Engineer: The target is the 10 kDa chaperonin.

Target sequence: MNFQPLNNLVLIDVEQKTEDKTKGGIIMTNVAKPDEGIAVAVGLGLKTPKGTRIPMTVKQGDKVKFTYHSVREIKVDNKTYYLTPETEIQGIIE

Starting minibinder: SDEEFIRQLEQIIAKQRPPYELRKRRLERAKAAGSPEAERLEITVRDLAAGIKDLERELEELRAES

Folding the sequences together gives this model.
Amino acid sequence: MNFQPLNNLVLIDVEQKTEDKTKGGIIMTNVAKPDEGIAVAVGLGLKTPKGTRIPMTVKQGDKVKFTYHSVREIKVDNKTYYLTPETEIQGIIE
Amino acid sequence: SDEEFIRQLEQIIAKQRPPYELRKRRLERAKAAGSPEAERLEITVRDLAAGIKDLERELEELRAES
Repeated sequence: MNFQPLNNLVLIDVEQKTEDKTKGGIIMTNVAKPDEGIAVAVGLGLKTPKGTRIPMTVKQGDKVKFTYHSVREIKVDNKTYYLTPETEIQGIIE
Repeated sequence: SDEEFIRQLEQIIAKQRPPYELRKRRLERAKAAGSPEAERLEITVRDLAAGIKDLERELEELRAES
């Protein structure tokens, strides 16, 4: 997959946690919203007004914690990812 | 104001320190483990250090102008 987030955006991949769910014809309404994932791509970072690059704090490969409401769903090559500015990421899991 | 911008830049730089220290710890662990990740982590740490230094240079310039 080849997707380069701009600015301070982070592309997050999340494993589906439970039922994908048309297999039994019923969708489970109690499936927990995702709140962790892997940063699979990161932007170069924002710049200061004088043009100095602010390094990204999240790096490719990090496991990150986030809130579902703070991220946007996007599709790249028919796979669903989440995209968010790194300022909406709560932390890096060691 | 210049003082407000200086304070914002100080905060930006300070926010870089914990993630930088995280990467340094990961590098130390990767070296101890003989992990192939160590080479990539050295580049990451070097690039972060350089980026922080660039921000510090901008801060010093702003302080000198005000």

Analyst: All structures and binding effects here are predictions from modelled interfaces, not measurements.

Engineer: What does K15R+L55F do to the starting binder?

Analyst: It is computed to be strongly unfavorable. Binder Lys15 only grazes target Thr57, while binder Leu55 rests against target Thr52. The variant has no reliable placement. The phenyl ring may be too bulky there, but neither replacement is isolated.

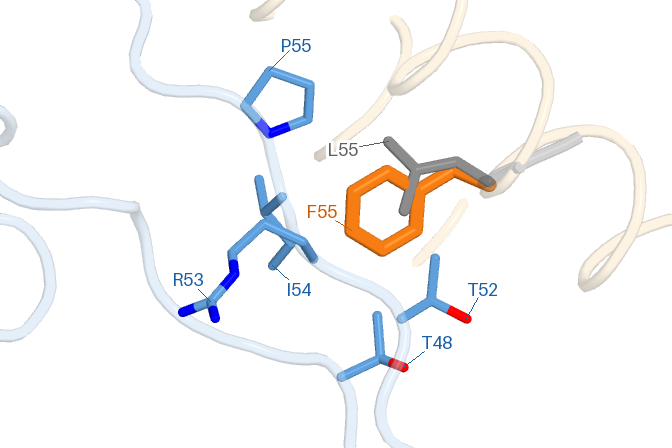
L55F is overlaid on the parent's pose near target Thr52 and Ile54, with the old side chain gray, the new one orange and target residues blue. Throughout, dashed lines are the polar contacts of just the one model drawn; the text goes by what most predictions agree on, which may be fewer bonds.

Engineer: What about E58D?

Analyst: That is computed to be unfavorable. Binder Glu58 hydrogen-bonds to target Thr48 and Thr52. Aspartate keeps only the latter bond, probably because it is one carbon shorter. The salt bridge to target Lys50 also shifts from binder Glu65 to Glu61.

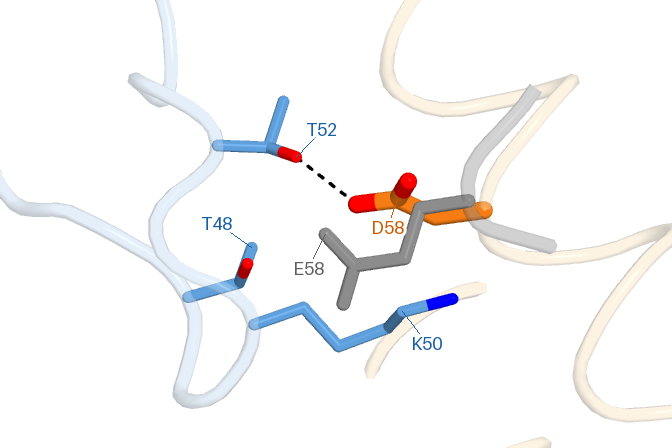
E58D is shown with target Thr48, Lys50 and Thr52.

Engineer: How does Q16L+P19A fare?

Analyst: The pair is computed to be favorable, and this design becomes the parent. Binder Leu16 settles against target Pro55, which glutamine only brushes, and binder Ala19 preserves proline's contact with target Thr57. Binder Leu55 gains target Ile54, while binder Leu48 leaves target Lys59. Better nonpolar packing may explain the gain, though neither replacement can take sole credit.

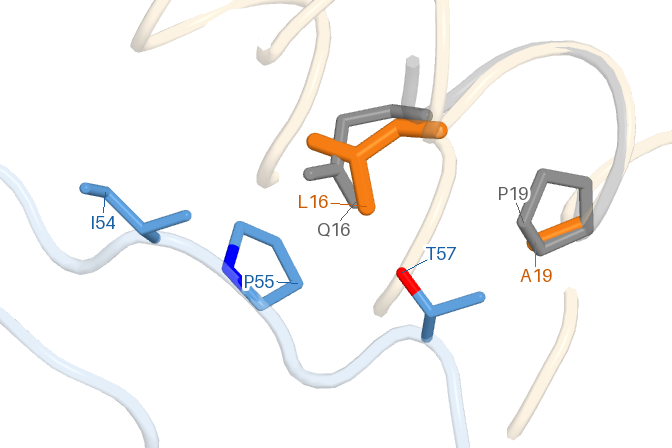
Q16L+P19A is shown with target Ile54, Pro55 and Thr57.

Engineer: And E21D+R23N on that parent?

Analyst: The computed effect is unfavorable. Binder position 21 has no lasting contact either way. Binder Arg23 hydrogen-bonds to the target's Thr57 backbone, lies against its Lys59 and forms a salt bridge with its Asp62. Short, neutral asparagine merely grazes that lysine, which probably explains the decline.

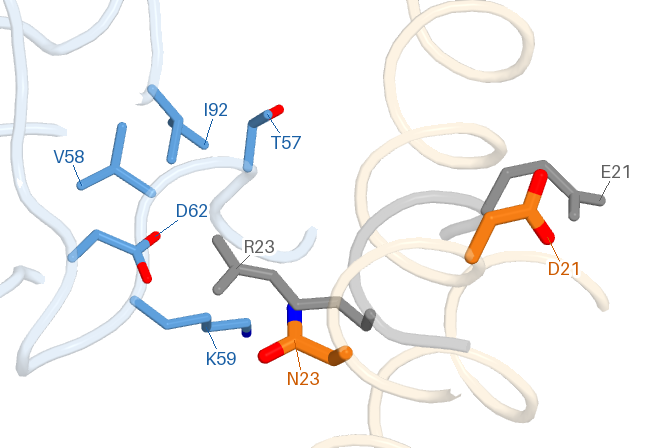
E21D+R23N appears with target Thr57, Lys59 and Asp62.

Engineer: What happens with L22V?

Analyst: Valine is computed to be unfavorable. Binder Leu22 contacts target Ile92 and Glu94, whereas the shorter valine hardly reaches the glutamate. Binder Arg25 also loses its salt bridge to target Glu94, and nothing appears to compensate.

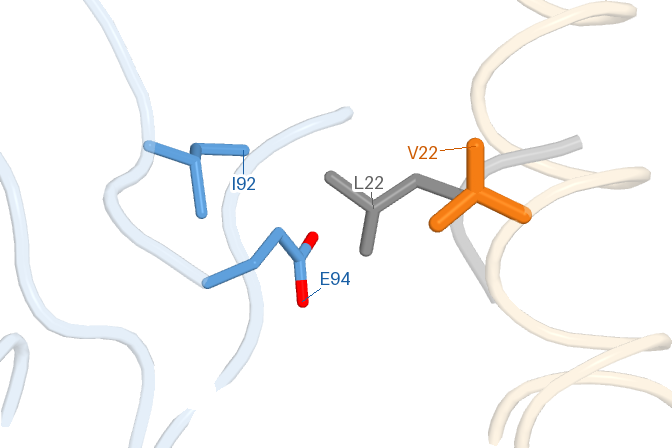
L22V is drawn beside target Ile92 and Glu94.

Engineer: What comes of G51N+L55Y?

Analyst: This trial is computed to be highly unfavorable. In the parent, binder Gly51 skims target Pro55, and binder Leu55 sits against target Thr52 and Ile54. No dependable pose emerges with the larger pair, so crowding at either site is only an inference.

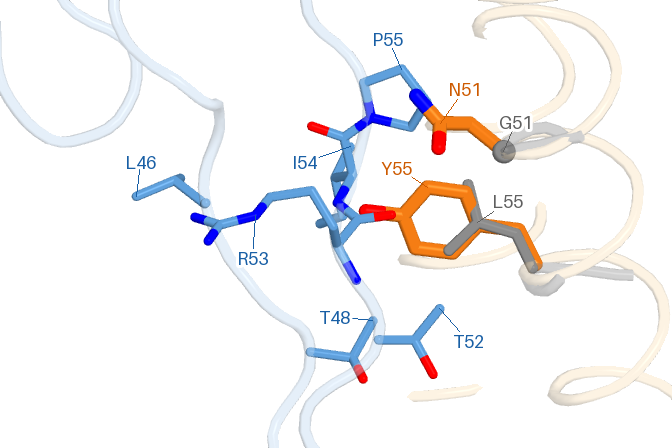
G51N+L55Y is overlaid on the parent's pose near target Thr52, Ile54 and Pro55.

Engineer: How about A19D?

Analyst: It is computed to be very unfavorable. Aspartate largely loses alanine's contact with target Thr57, and binder Leu22 and Arg25 both disengage from target Glu94. A charged group may be costly in this close-fitting spot.

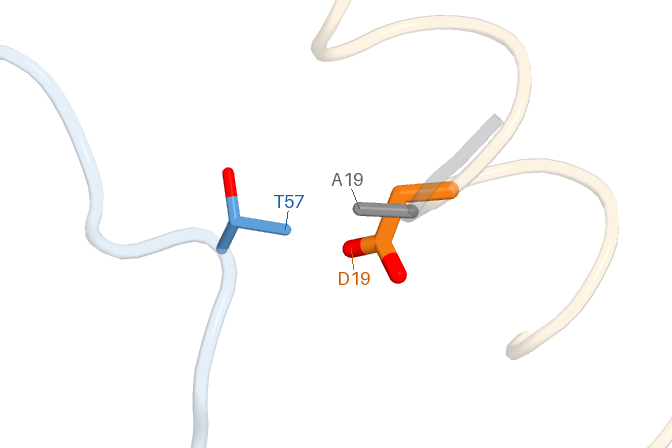
A19D is shown beside target Thr57.

Engineer: What does L22R give?

Analyst: Arginine is computed to be favorable and is carried forward. It gives up leucine's packing against target Ile92 and Glu94, only brushing the latter, and binder Arg25 loses its salt bridge. However, binder Arg26 now rests against target Glu94, while binder Arg40 gains a hydrogen bond to the target's Gln60 backbone and contact with its Gly61. The benefit therefore seems indirect, perhaps helped by positive charge near an acidic patch.

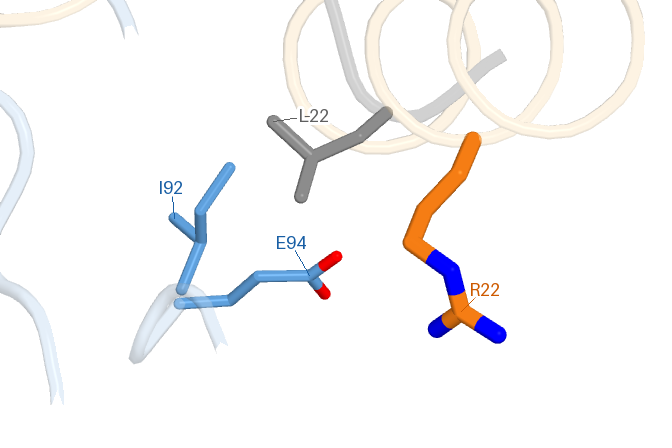
L22R is drawn beside target Ile92 and Glu94.

Engineer: How does T44Q+G51L compare with this parent?

Analyst: By a wide margin, it is computed to be unfavorable. Binder Thr44 originally leans on target Lys59, and binder Gly51 lightly touches target Arg53 and Pro55. The variant cannot be placed confidently. Leucine may not fit where glycine does, though the glutamine could also contribute.

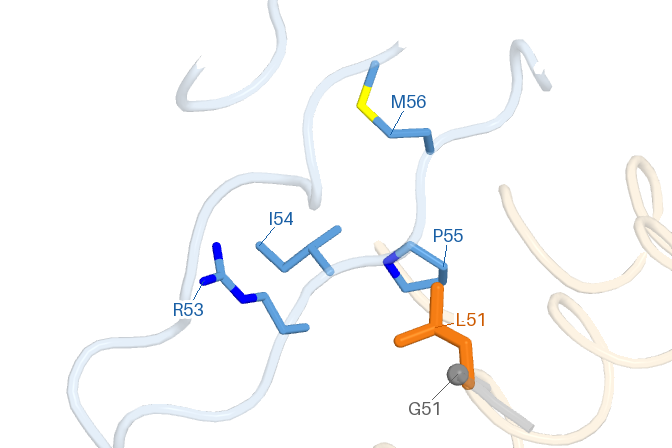
G51L is overlaid on the parent's pose near target Arg53 and Pro55.

Engineer: And G51M+L62E?

Analyst: That pair is computed to be strongly unfavorable, with no trustworthy pose. Methionine adds bulk near target Arg53 and Pro55, and glutamate replaces the binder leucine lying against target Lys50. Limited room at binder position 51 would fit all its trials, but it never changes alone.

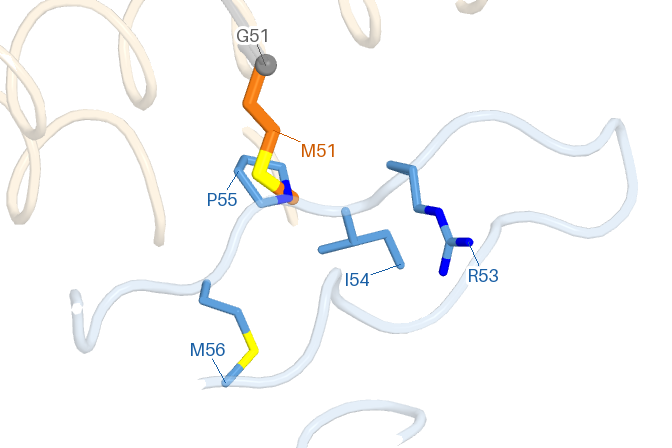
G51M is superimposed on the parent's pose beside target Arg53 and Pro55.

Engineer: What is the effect of R23K+R40Q?

Analyst: The computed result is very unfavorable. Binder Lys23 keeps the salt bridge to target Asp62 but loses target Thr57 and Lys59. Binder Gln40 retains none of arginine's contacts with target Gln60, Gly61 and Asp62. Arginine's reach and multiple hydrogen-bond donors probably matter at one or both sites.

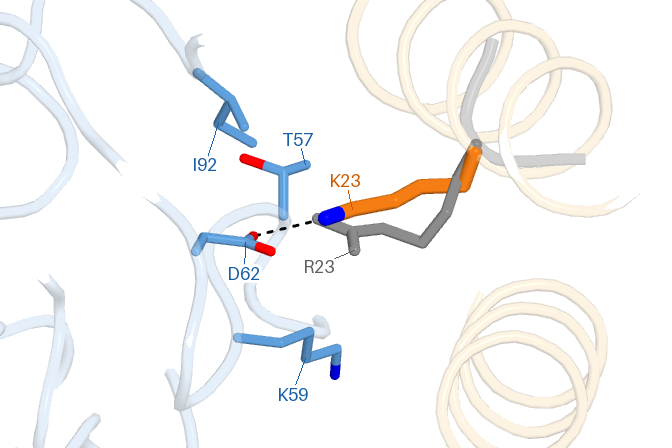
R23K appears with target Thr57, Lys59 and Asp62.

Engineer: What about T44K?

Analyst: Lysine is computed to be highly unfavorable. Like threonine, it touches target Lys59, and it adds a hydrogen bond to the target's Gln60 backbone. Yet binder Arg26 and Arg29 lose target Glu94, and binder Arg40 loses target Gly61. The new bond apparently comes at the expense of the surrounding network.

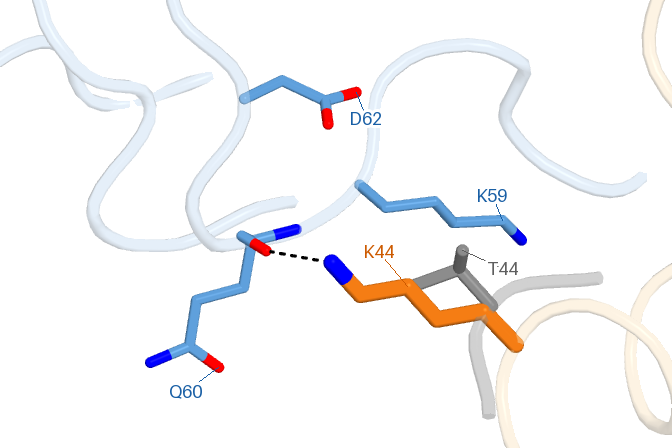
T44K is shown with target Lys59, Gln60 and Asp62.

Engineer: How does R23E turn out?

Analyst: This charge reversal is computed to be strongly unfavorable. Arginine's contacts disappear, and glutamate sits near target Asp62, where repulsion is likely. Binder Arg22 takes over the bonds to target Thr57 and Asp62, but binder Arg26 and Arg40 shed contacts.

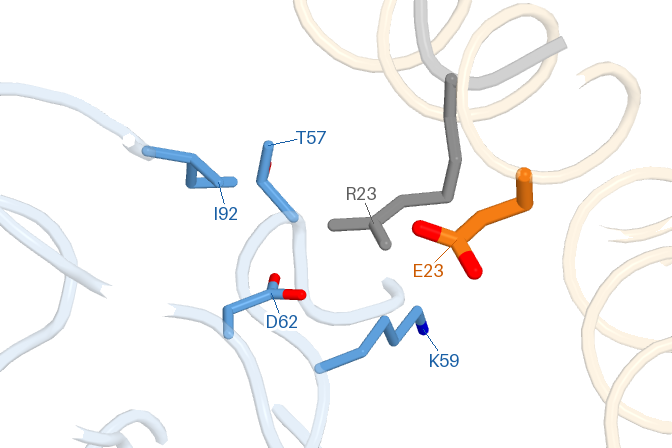
R23E is drawn with target Thr57, Lys59 and Asp62.

Engineer: What follows from T44E+E58W?

Analyst: Together they are computed to be very unfavorable. Binder Glu44 still meets target Lys59. Binder Trp58 lies against target Thr48 and Lys50 but lacks glutamate's hydrogen bonds, and binder Arg26 and Arg40 lose contacts too. The missing polar bonds plausibly contribute, though the replacements cannot be separated.

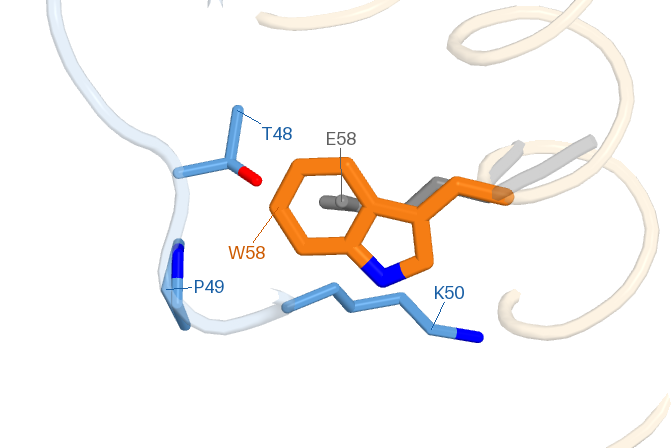
E58W appears near target Thr48, Pro49 and Lys50, with the parent overlaid on the variant's pose.

Engineer: And L55A?

Analyst: Its computed effect is strongly unfavorable. Alanine removes most of the side chain that meets target Thr52 and Ile54, and no reliable pose remains. Alongside the paired aromatic trials, this suggests that leucine's size and shape suit the site.

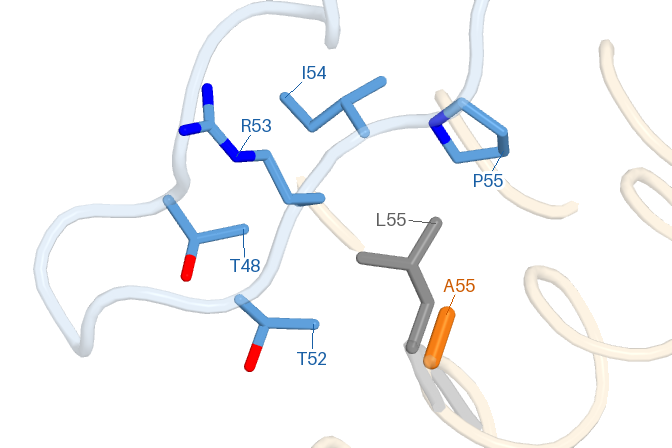
L55A is overlaid on the parent's pose near target Thr52 and Ile54.

Engineer: What does L9V do?

Analyst: It is computed to be roughly neutral, so the parent stays. Both side chains only skim target Thr48. Binder Leu55 loses target Ile54 and binder Glu65 loses target Lys50, with no evident cost.

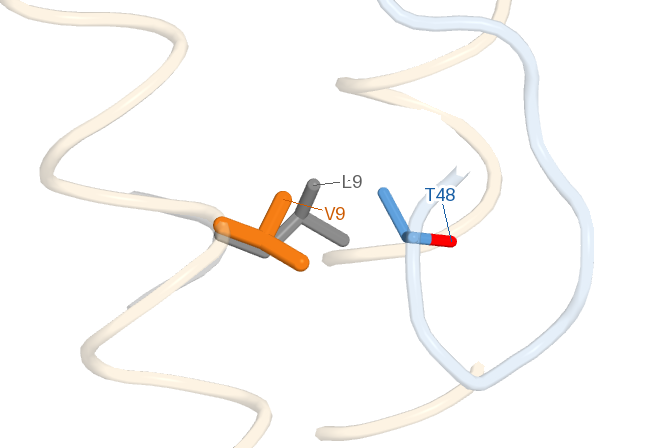
L9V is shown beside target Thr48.

Engineer: How does T44D+E58I fare?

Analyst: The combination is computed to be unfavorable. Binder Asp44 maintains contact with target Lys59. Binder Ile58 still touches target Lys50, but its nonpolar side chain cannot hydrogen-bond to target Thr48 or Thr52. That is a plausible cause, although binder Arg40 and Glu65 also lose contacts and either replacement could matter.

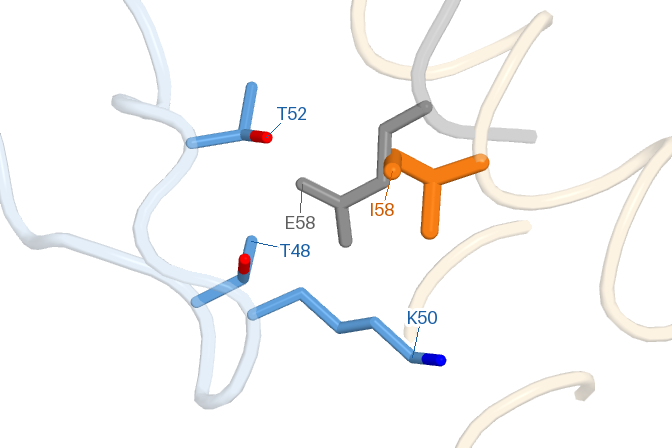
E58I is drawn with target Thr48, Lys50 and Thr52.

Engineer: Which design is best overall?

Analyst: The one carrying Q16L+P19A+L22R, which is computed to be far more favorable than the start and has a confidently modelled interface.

Final sequence: SDEEFIRQLEQIIAKLRPAYERRKRRLERAKAAGSPEAERLEITVRDLAAGIKDLERELEELRAES

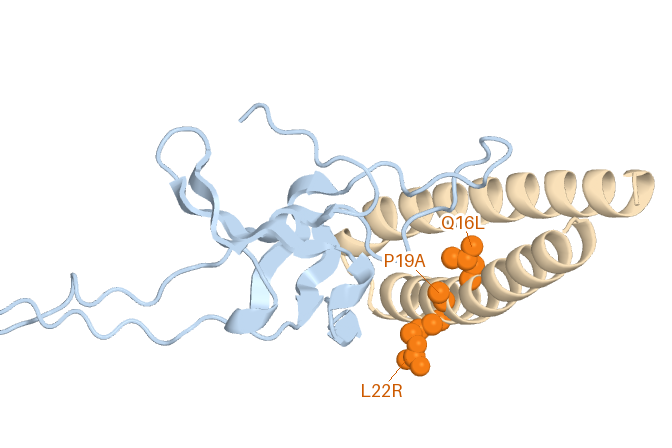
The final complex shows the target in pale blue and the binder in pale orange, with side chains that differ from the start as orange spheres.

Engineer: What does this target want from a binder?

Analyst: The predictions favor arginines facing target Asp62 and Glu94. Binder Arg23 has the strongest support, joined by Arg26, Arg29 and Arg40, with Arg22 apparently helping indirectly. Along the target loop from Thr52 to Thr57, they favor fitted nonpolar side chains: binder Leu55 and the Leu16 and Ala19 pair, accompanied by Ile12 and Leu48. Binder Glu58 supplies hydrogen bonds to target Thr48 and Thr52, while binder Phe5, Leu62 and Glu65 flank target Lys50.

On the binder, the predictions also favor keeping Thr44 and, less certainly, Gly51. They argue against acidic residues at 19 or 23, valine at 22, shrinking Leu55 or shortening Glu58. From paired replacements only, they also disfavor aromatic rings at 55 and hydrophobic side chains at 58.